Redesigning a nanobody against a Prevotella Fic family protein

The target is a Fic family protein from Prevotella, or possibly one domain of it: MMPTSNHQQKEVLTALLTGERHIQKLMNVCGYKDRDSFRKSVLNVMIEKEWVTMTLPDKPKSKSQRYVITEKDKKEI

Our starting nanobody, numbered sequentially rather than by an antibody scheme, is: QVQLQESGGGLVQPGGSLRLSCAASGLEDSNYIMSWYRQAPGKERELVATTGSSPGGSQYADSVKGRFTISRDNAKNTVSLQMNSLKPEDTAVYYCNLIIFDETPLDYYWGQGTQVTVSS

Modelled complex:
Amino acid sequence: MMPTSNHQQKEVLTALLTGERHIQKLMNVCGYKDRDSFRKSVLNVMIEKEWVTMTLPDKPKSKSQRYVITEKDKKEI
Amino acid sequence: QVQLQESGGGLVQPGGSLRLSCAASGLEDSNYIMSWYRQAPGKERELVATTGSSPGGSQYADSVKGRFTISRDNAKNTVSLQMNSLKPEDTAVYYCNLIIFDETPLDYYWGQGTQVTVSS
Repeated sequence: MMPTSNHQQKEVLTALLTGERHIQKLMNVCGYKDRDSFRKSVLNVMIEKEWVTMTLPDKPKSKSQRYVITEKDKKEI
Repeated sequence: QVQLQESGGGLVQPGGSLRLSCAASGLEDSNYIMSWYRQAPGKERELVATTGSSPGGSQYADSVKGRFTISRDNAKNTVSLQMNSLKPEDTAVYYCNLIIFDETPLDYYWGQGTQVTVSS
């Protein structure tokens, strides 16, 4: 069971409120240096919760991959 | 129950400043994000500024960077927006927003809005 990091989840959501982001930007706001650890500990958890969605879901590690806040949350604005 | 109370809107000349404030109540040990949005006539509501966990984690719309500063007082669950060098295009109703991310999906809460008018 991976521990939940509410601080890091907050930083990711905050960054995504201004638009789609590349994984490196999300890592930077969270202070993470290891990409695979960030995916496992933070990003994949948030994707499973459906808070975050990939723009290229068929290519999870593509250099063109971007992340957004899931559309149904945006429509509640 | 979560409630948001906004204040600080008004009429100001171009180049002037205003400070908006929003106080949140009904927040037990929730994980939340506070933000400011705005909506000008005939336009969609847009994010203006949002807080992160640290001062460096705050994010801004490109159109307000360098002019607006969001700040928070976690002890009072209050967020403020300092708006400097105001321009006519900043004219809008400004809304306080709160997102609770304890649950799936994300819970959004909105204030009533406060009018900001920048005019000669």

Every structure and binding outcome here is a computational prediction, and none comes from an experiment.

The first trial makes three binder replacements: G to T at position 57, D to G at position 102, and Y to W at position 108. In CDR2, G57 grazes target E11 and T14; in CDR3, D102 has no steady partner and Y108 rests against target D73. Set against the target, this variant shows a predicted gain in affinity, and becomes our baseline, the design we build on. W108 now lies against target I69 and K74, while the other two make only glancing contact. The larger ring may cover this patch better, though its contribution isn't isolated.

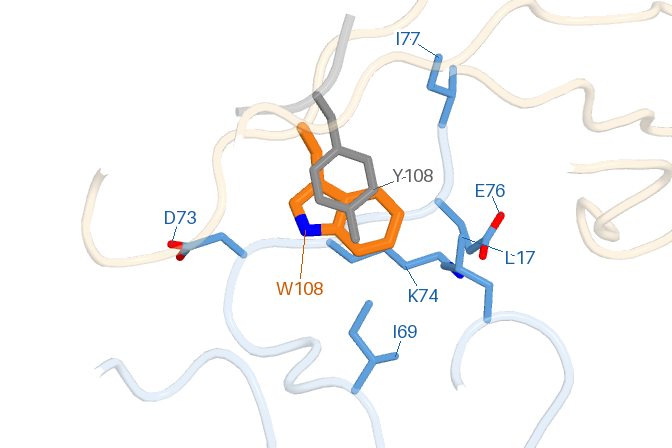
Y to W at position 108 near target I69, D73 and K74, with the old side chain gray, the new one orange and target residues blue. These views use one predicted model apiece and draw its polar contacts as dashes; the text counts only contacts that most of the models share.

Next come G to L at position 52, S to Y at position 53, and E to V at position 103. Binder G52 skims target K10, E11 and T14, S53 hydrogen-bonds to target H7 and E11, and E103 has a backbone hydrogen bond with target W51. If the binder takes these on, engagement will likely be severely impaired. L52 meets target K10 and T14, but Y53 trades the serine's bonds for one to target K10. Two bulky residues may crowd this helix.

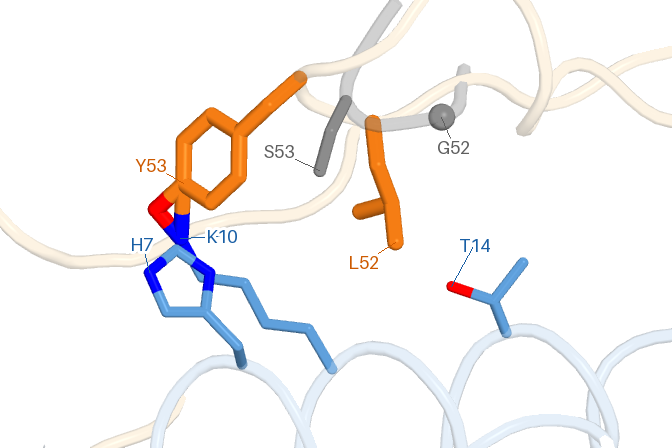
S to Y at position 53 and G to L at position 52 near target H7, K10 and T14, with the old binder overlaid on the new pose.

Trial three combines T to L at position 50, G to L at position 52, and L to F at position 106. Binder T50 touches target L17, G52 skims the helix, and L106 nestles among target L13, W51 and I69. So altered, the binder is predicted to bind far less readily. No reliable pose emerges, so contacts can't tell us why.

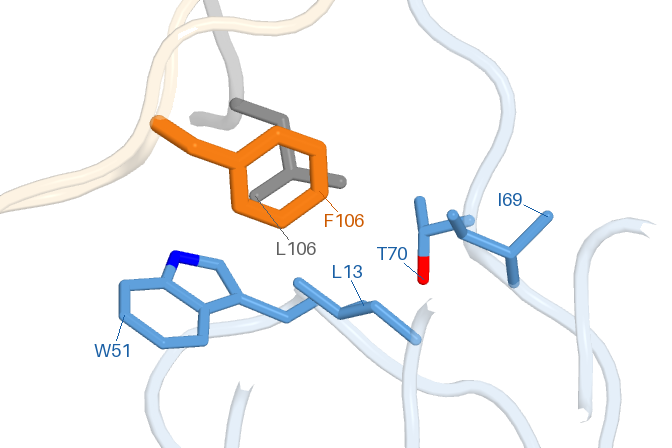
L to F at position 106, with target L13, W51 and I69.

Now consider Y to F at position 32, S to P at position 53, and P to S at position 105. Binder Y32, in CDR1, brushes target K10, S53 bonds to target H7 and E11, and P105 leans on target K72. The modelled interaction loses much of its strength against the baseline. P53 touches target K10, and binder N31 lets go of target N6. Proline has neither a hydroxyl nor a backbone NH, so lost hydrogen bonds may contribute.

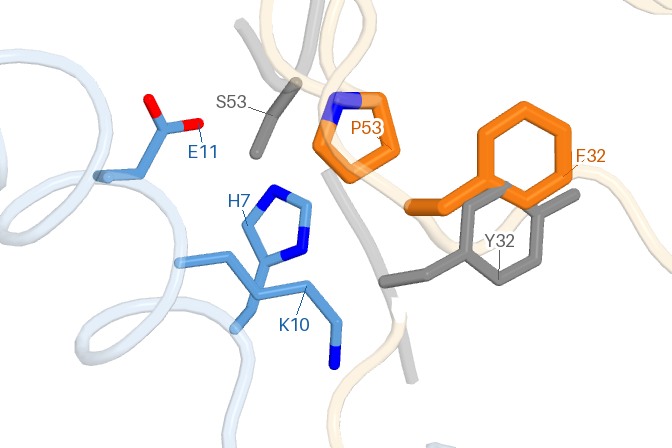
S to P at position 53 and Y to F at position 32, with target H7, K10 and E11.

Trial five brings T to M at position 57, G to R at position 102, and L to F at position 106. Binder T57 and G102 make only light contact, while L106 sits against target L13, W51 and I69. Put simply, this binder is expected to stick far less tightly. M57 reaches target E11, R102 grazes target K49 and W51, and F106 loses target L13. Perhaps a flat ring fits that hydrophobic patch less well than leucine.

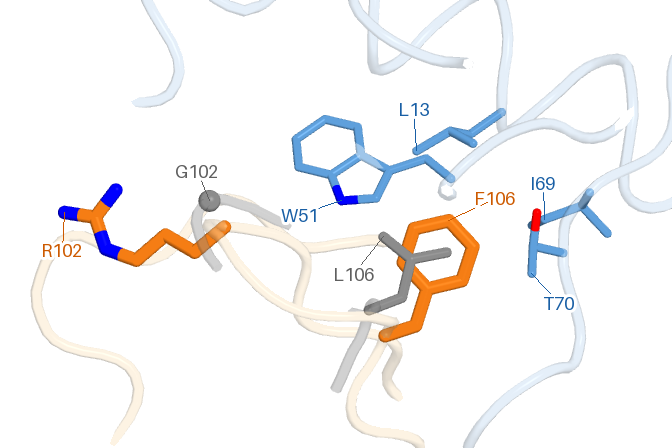
L to F at position 106 and G to R at position 102, with target L13, W51 and I69.

Then we have G to T at position 52, E to D at position 103, and P to R at position 105. Binder G52 skims the helix, E103 bonds to target W51, and P105 touches target K72. Against the target, this variant shows a computed gain in affinity, and all three carry forward. T52 fits against target K10, E11 and T14, hydrogen-bonding to that glutamate. R105 makes backbone hydrogen bonds with target K49 and W51, and binder G102 also bonds to that tryptophan. Either loop could account for the gain.

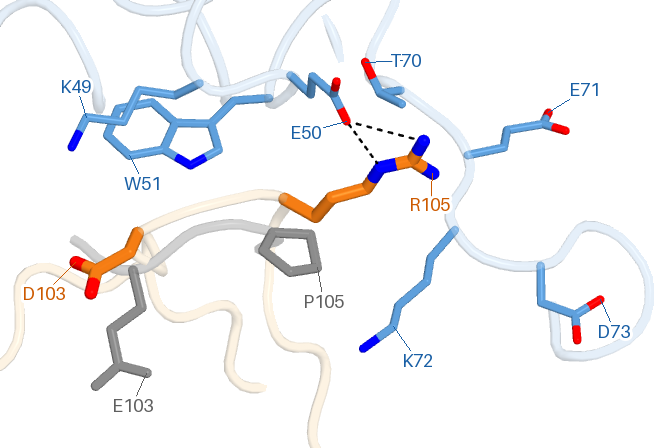
P to R at position 105 and E to D at position 103, with target K49, E50, W51 and T70.

Trial seven makes T to S at position 52, I to L at position 99, and R to E at position 105. Binder T52 and R105 hold the contacts we just saw, and I99 touches target L13. With these, engagement will likely be impaired. S52 keeps only target K10, L99 merely brushes target I69, and E105 loses the backbone bonds. A negative charge may be unwelcome near target E50.

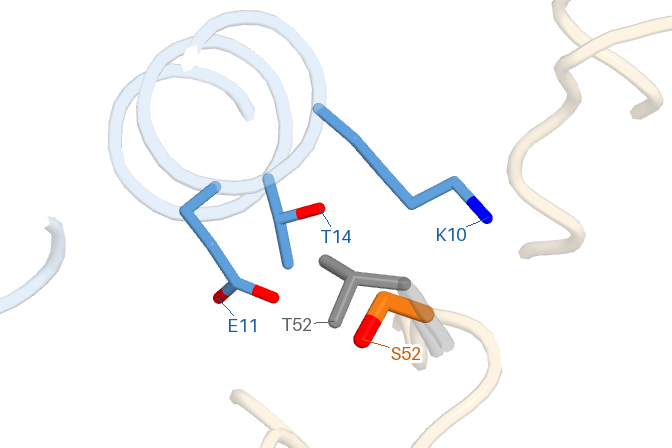
T to S at position 52, with target K10, E11 and T14.

Next are Y to H at position 32, R to K at position 105, and L to E at position 106. Binder Y32 grazes target K10, R105 bonds to target K49 and W51, and L106 contacts target L13 and W51. The binder now binds far less readily in the prediction. Its placement is too uncertain to interpret, though a charge against that hydrophobic patch is plausibly costly.

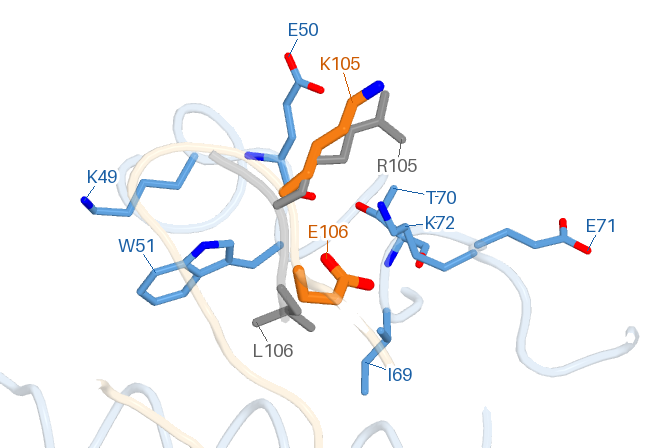
R to K at position 105 and L to E at position 106, with target K49, E50, W51 and I69.

Trial nine has Q to F at position 59, F to Y at position 101, and G to K at position 102. Binder Q59 touches target T14, F101 spans target Q9, K10, L13 and W51, and G102 bonds to that tryptophan. The modelled interaction roughly keeps the strength of the baseline, which stays in place. F59 shifts to target T18, Y101 retains most of the ring's contacts, and K102 loses the backbone bond. Gains and losses may cancel.

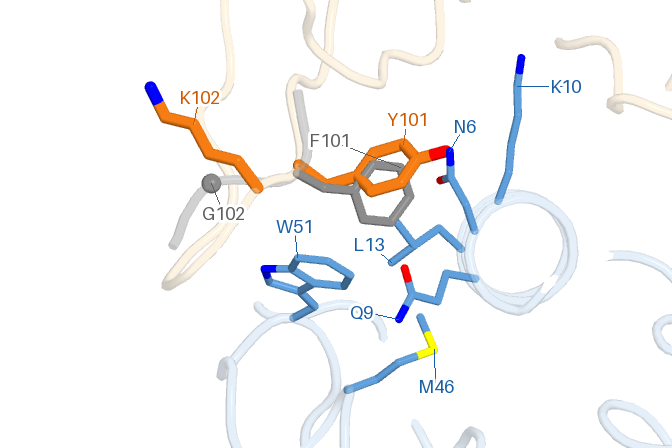
F to Y at position 101 and G to K at position 102, with target K10, L13 and W51.

Now take T to D at position 52, Q to E at position 59, and F to Q at position 101. Binder T52 and Q59 share target T14, and F101 reaches from the target's helix to its W51. In short, we get a binder predicted to stick much less tightly. E59 and Q101 keep most of their partners, but D52 retains only target K10. Two new acids near target E11 could be repelled.

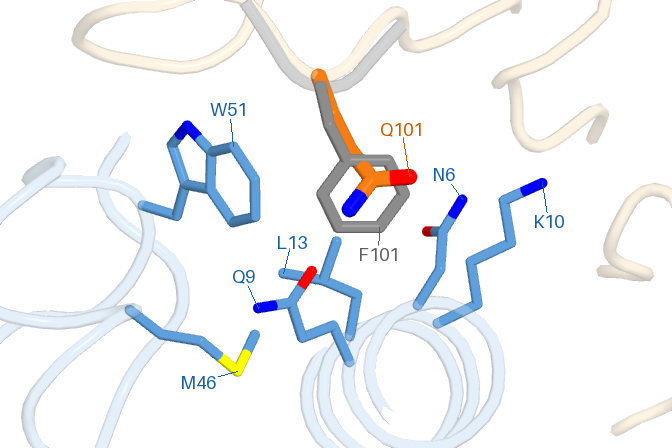
F to Q at position 101, with target Q9, K10, L13 and W51.

Trial eleven makes S to D at position 54, T to V at position 57, and F to P at position 101. Binder S54 has no lasting contact, T57 brushes target E11, and F101 covers target Q9, K10, L13 and W51. This variant shows a predicted gain in affinity and becomes the baseline. D54 forms a salt bridge with target K10 and a hydrogen bond to target H7, while V57 settles against target E11. P101 keeps only target W51, and binder T52 loses target E11 and T14. The new charge pair plausibly outweighs those losses.

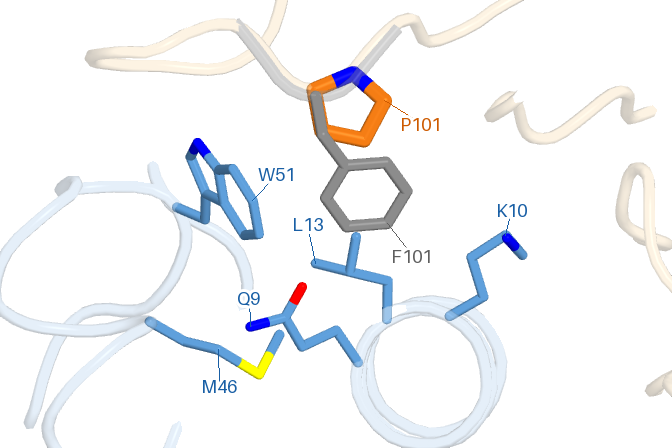
F to P at position 101, with target K10, L13 and W51.

Within CDR3 we next have I to L at position 99, P to L at position 101, and R to H at position 105. Binder I99 now touches target L17, P101 touches target W51, and R105 bonds to target K49 and W51. If the binder adopts these, engagement is expected to be impaired. L101 adds target L13, but L99 leaves target L17 and H105 loses the bond to target K49. Either loss might matter.

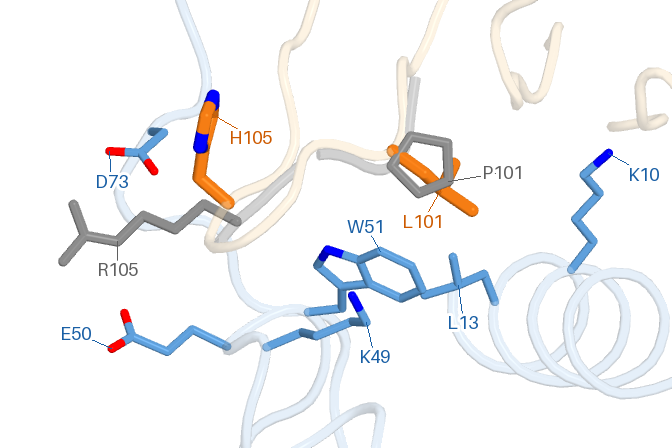
R to H at position 105 and P to L at position 101, with target L13, K49 and W51.

Trial thirteen combines S to T at position 53, D to G at position 54, and L to H at position 106. Binder S53 now only grazes target K10, D54 holds target H7 and K10, and L106 meets target L13, W51 and I69. So changed, the binder is computed to bind far less readily. T53 hydrogen-bonds to target K10 and H106 to target W51, but G54 has no steady partner. The new bonds apparently can't make up for losing the salt bridge, the leucine, or both.

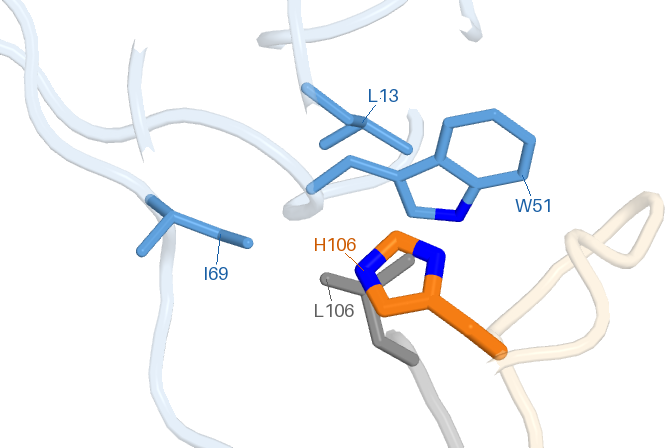
L to H at position 106, with target L13, W51 and I69.

Then come N to W at position 31, S to N at position 53, and D to G at position 54. Binder N31 touches target N6 and hydrogen-bonds to target K10, the lysine that S53 grazes and D54 pairs with. The predicted interaction weakens sharply against the baseline. W31 lies against target K10 and L13, while N53 and G54 make no lasting contact. The missing aspartate is again a suspect.

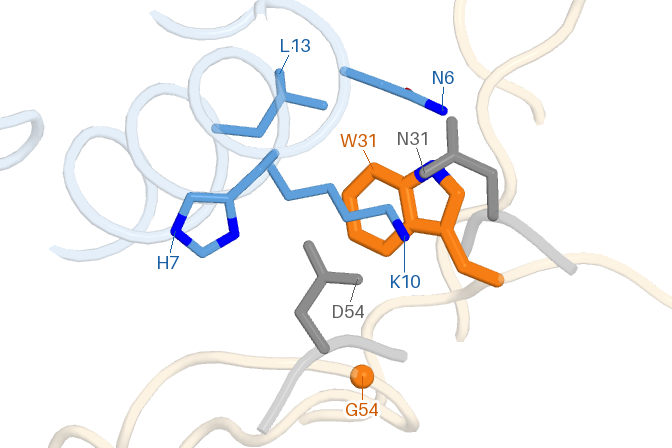
N to W at position 31 and D to G at position 54, with target N6, H7, K10 and L13.

Trial fifteen is a single replacement, D to L at position 54, where the aspartate bonds to target H7 and K10. Put simply, it makes the modelled binder stick far less tightly. L54 still touches target H7, but forms neither the hydrogen bond nor the salt bridge. Since leucine is broadly similar in shape, we can infer that the carboxylate is what counts.

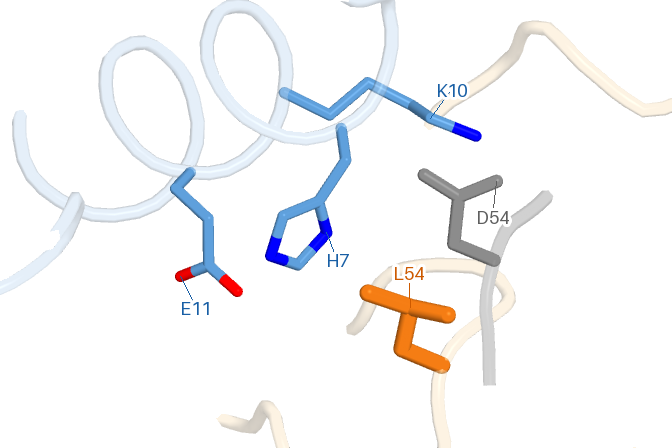
D to L at position 54, with target H7, K10 and E11.

Trial sixteen makes D to L at position 107, a CDR3 residue with no steady target partner. Against the target, the variant shows a predicted gain in affinity, and is kept. L107 has no steady partner either, and binder R105 loses its backbone bond with target W51, so the contacts don't explain this gain.

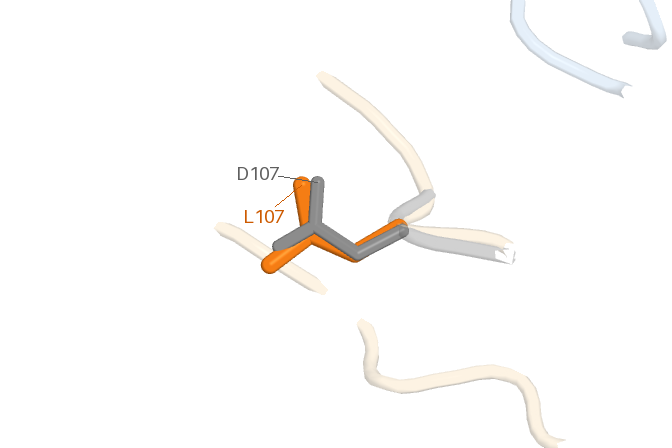
D to L at position 107, with no target residue close enough to draw.

That gives us the best design overall, with a confidently modelled interface and predicted binding far better than at the start: QVQLQESGGGLVQPGGSLRLSCAASGLEDSNYIMSWYRQAPGKERELVATTTSDPGVSQYADSVKGRFTISRDNAKNTVSLQMNSLKPEDTAVYYCNLIIPGDTRLLWYWGQGTQVTVSS

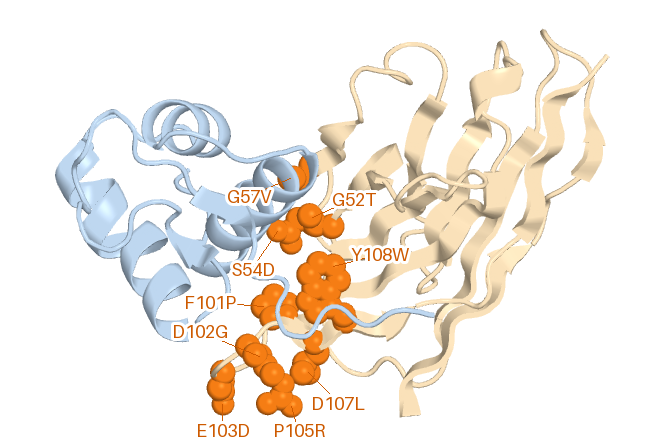
The whole final complex, with the target pale blue, the binder pale orange and side chains that differ from the start as orange spheres.

So what does this target want? Along its first helix, the predictions most clearly favor aspartate at binder position 54, paired with target H7 and K10. Around it they favor compact residues, the binder's T52, S53 and V57, while its I33, L47, T50 and I99 cover the stretch from target L13 to T18.

Around target W51 and I69, the predictions favor a hydrophobic CDR3 surface of P101, L106 and W108, with backbone hydrogen bonds from binder G102 and R105, though none of these is tested alone. Leucine at binder position 107 is favored over aspartate, for reasons we can't see.

As for what to avoid, the predictions argue most directly against removing the acid at binder position 54. Every variant that replaces the binder's S53, I99, R105 or L106, or puts leucine at position 52, also fares worse, although always alongside other replacements.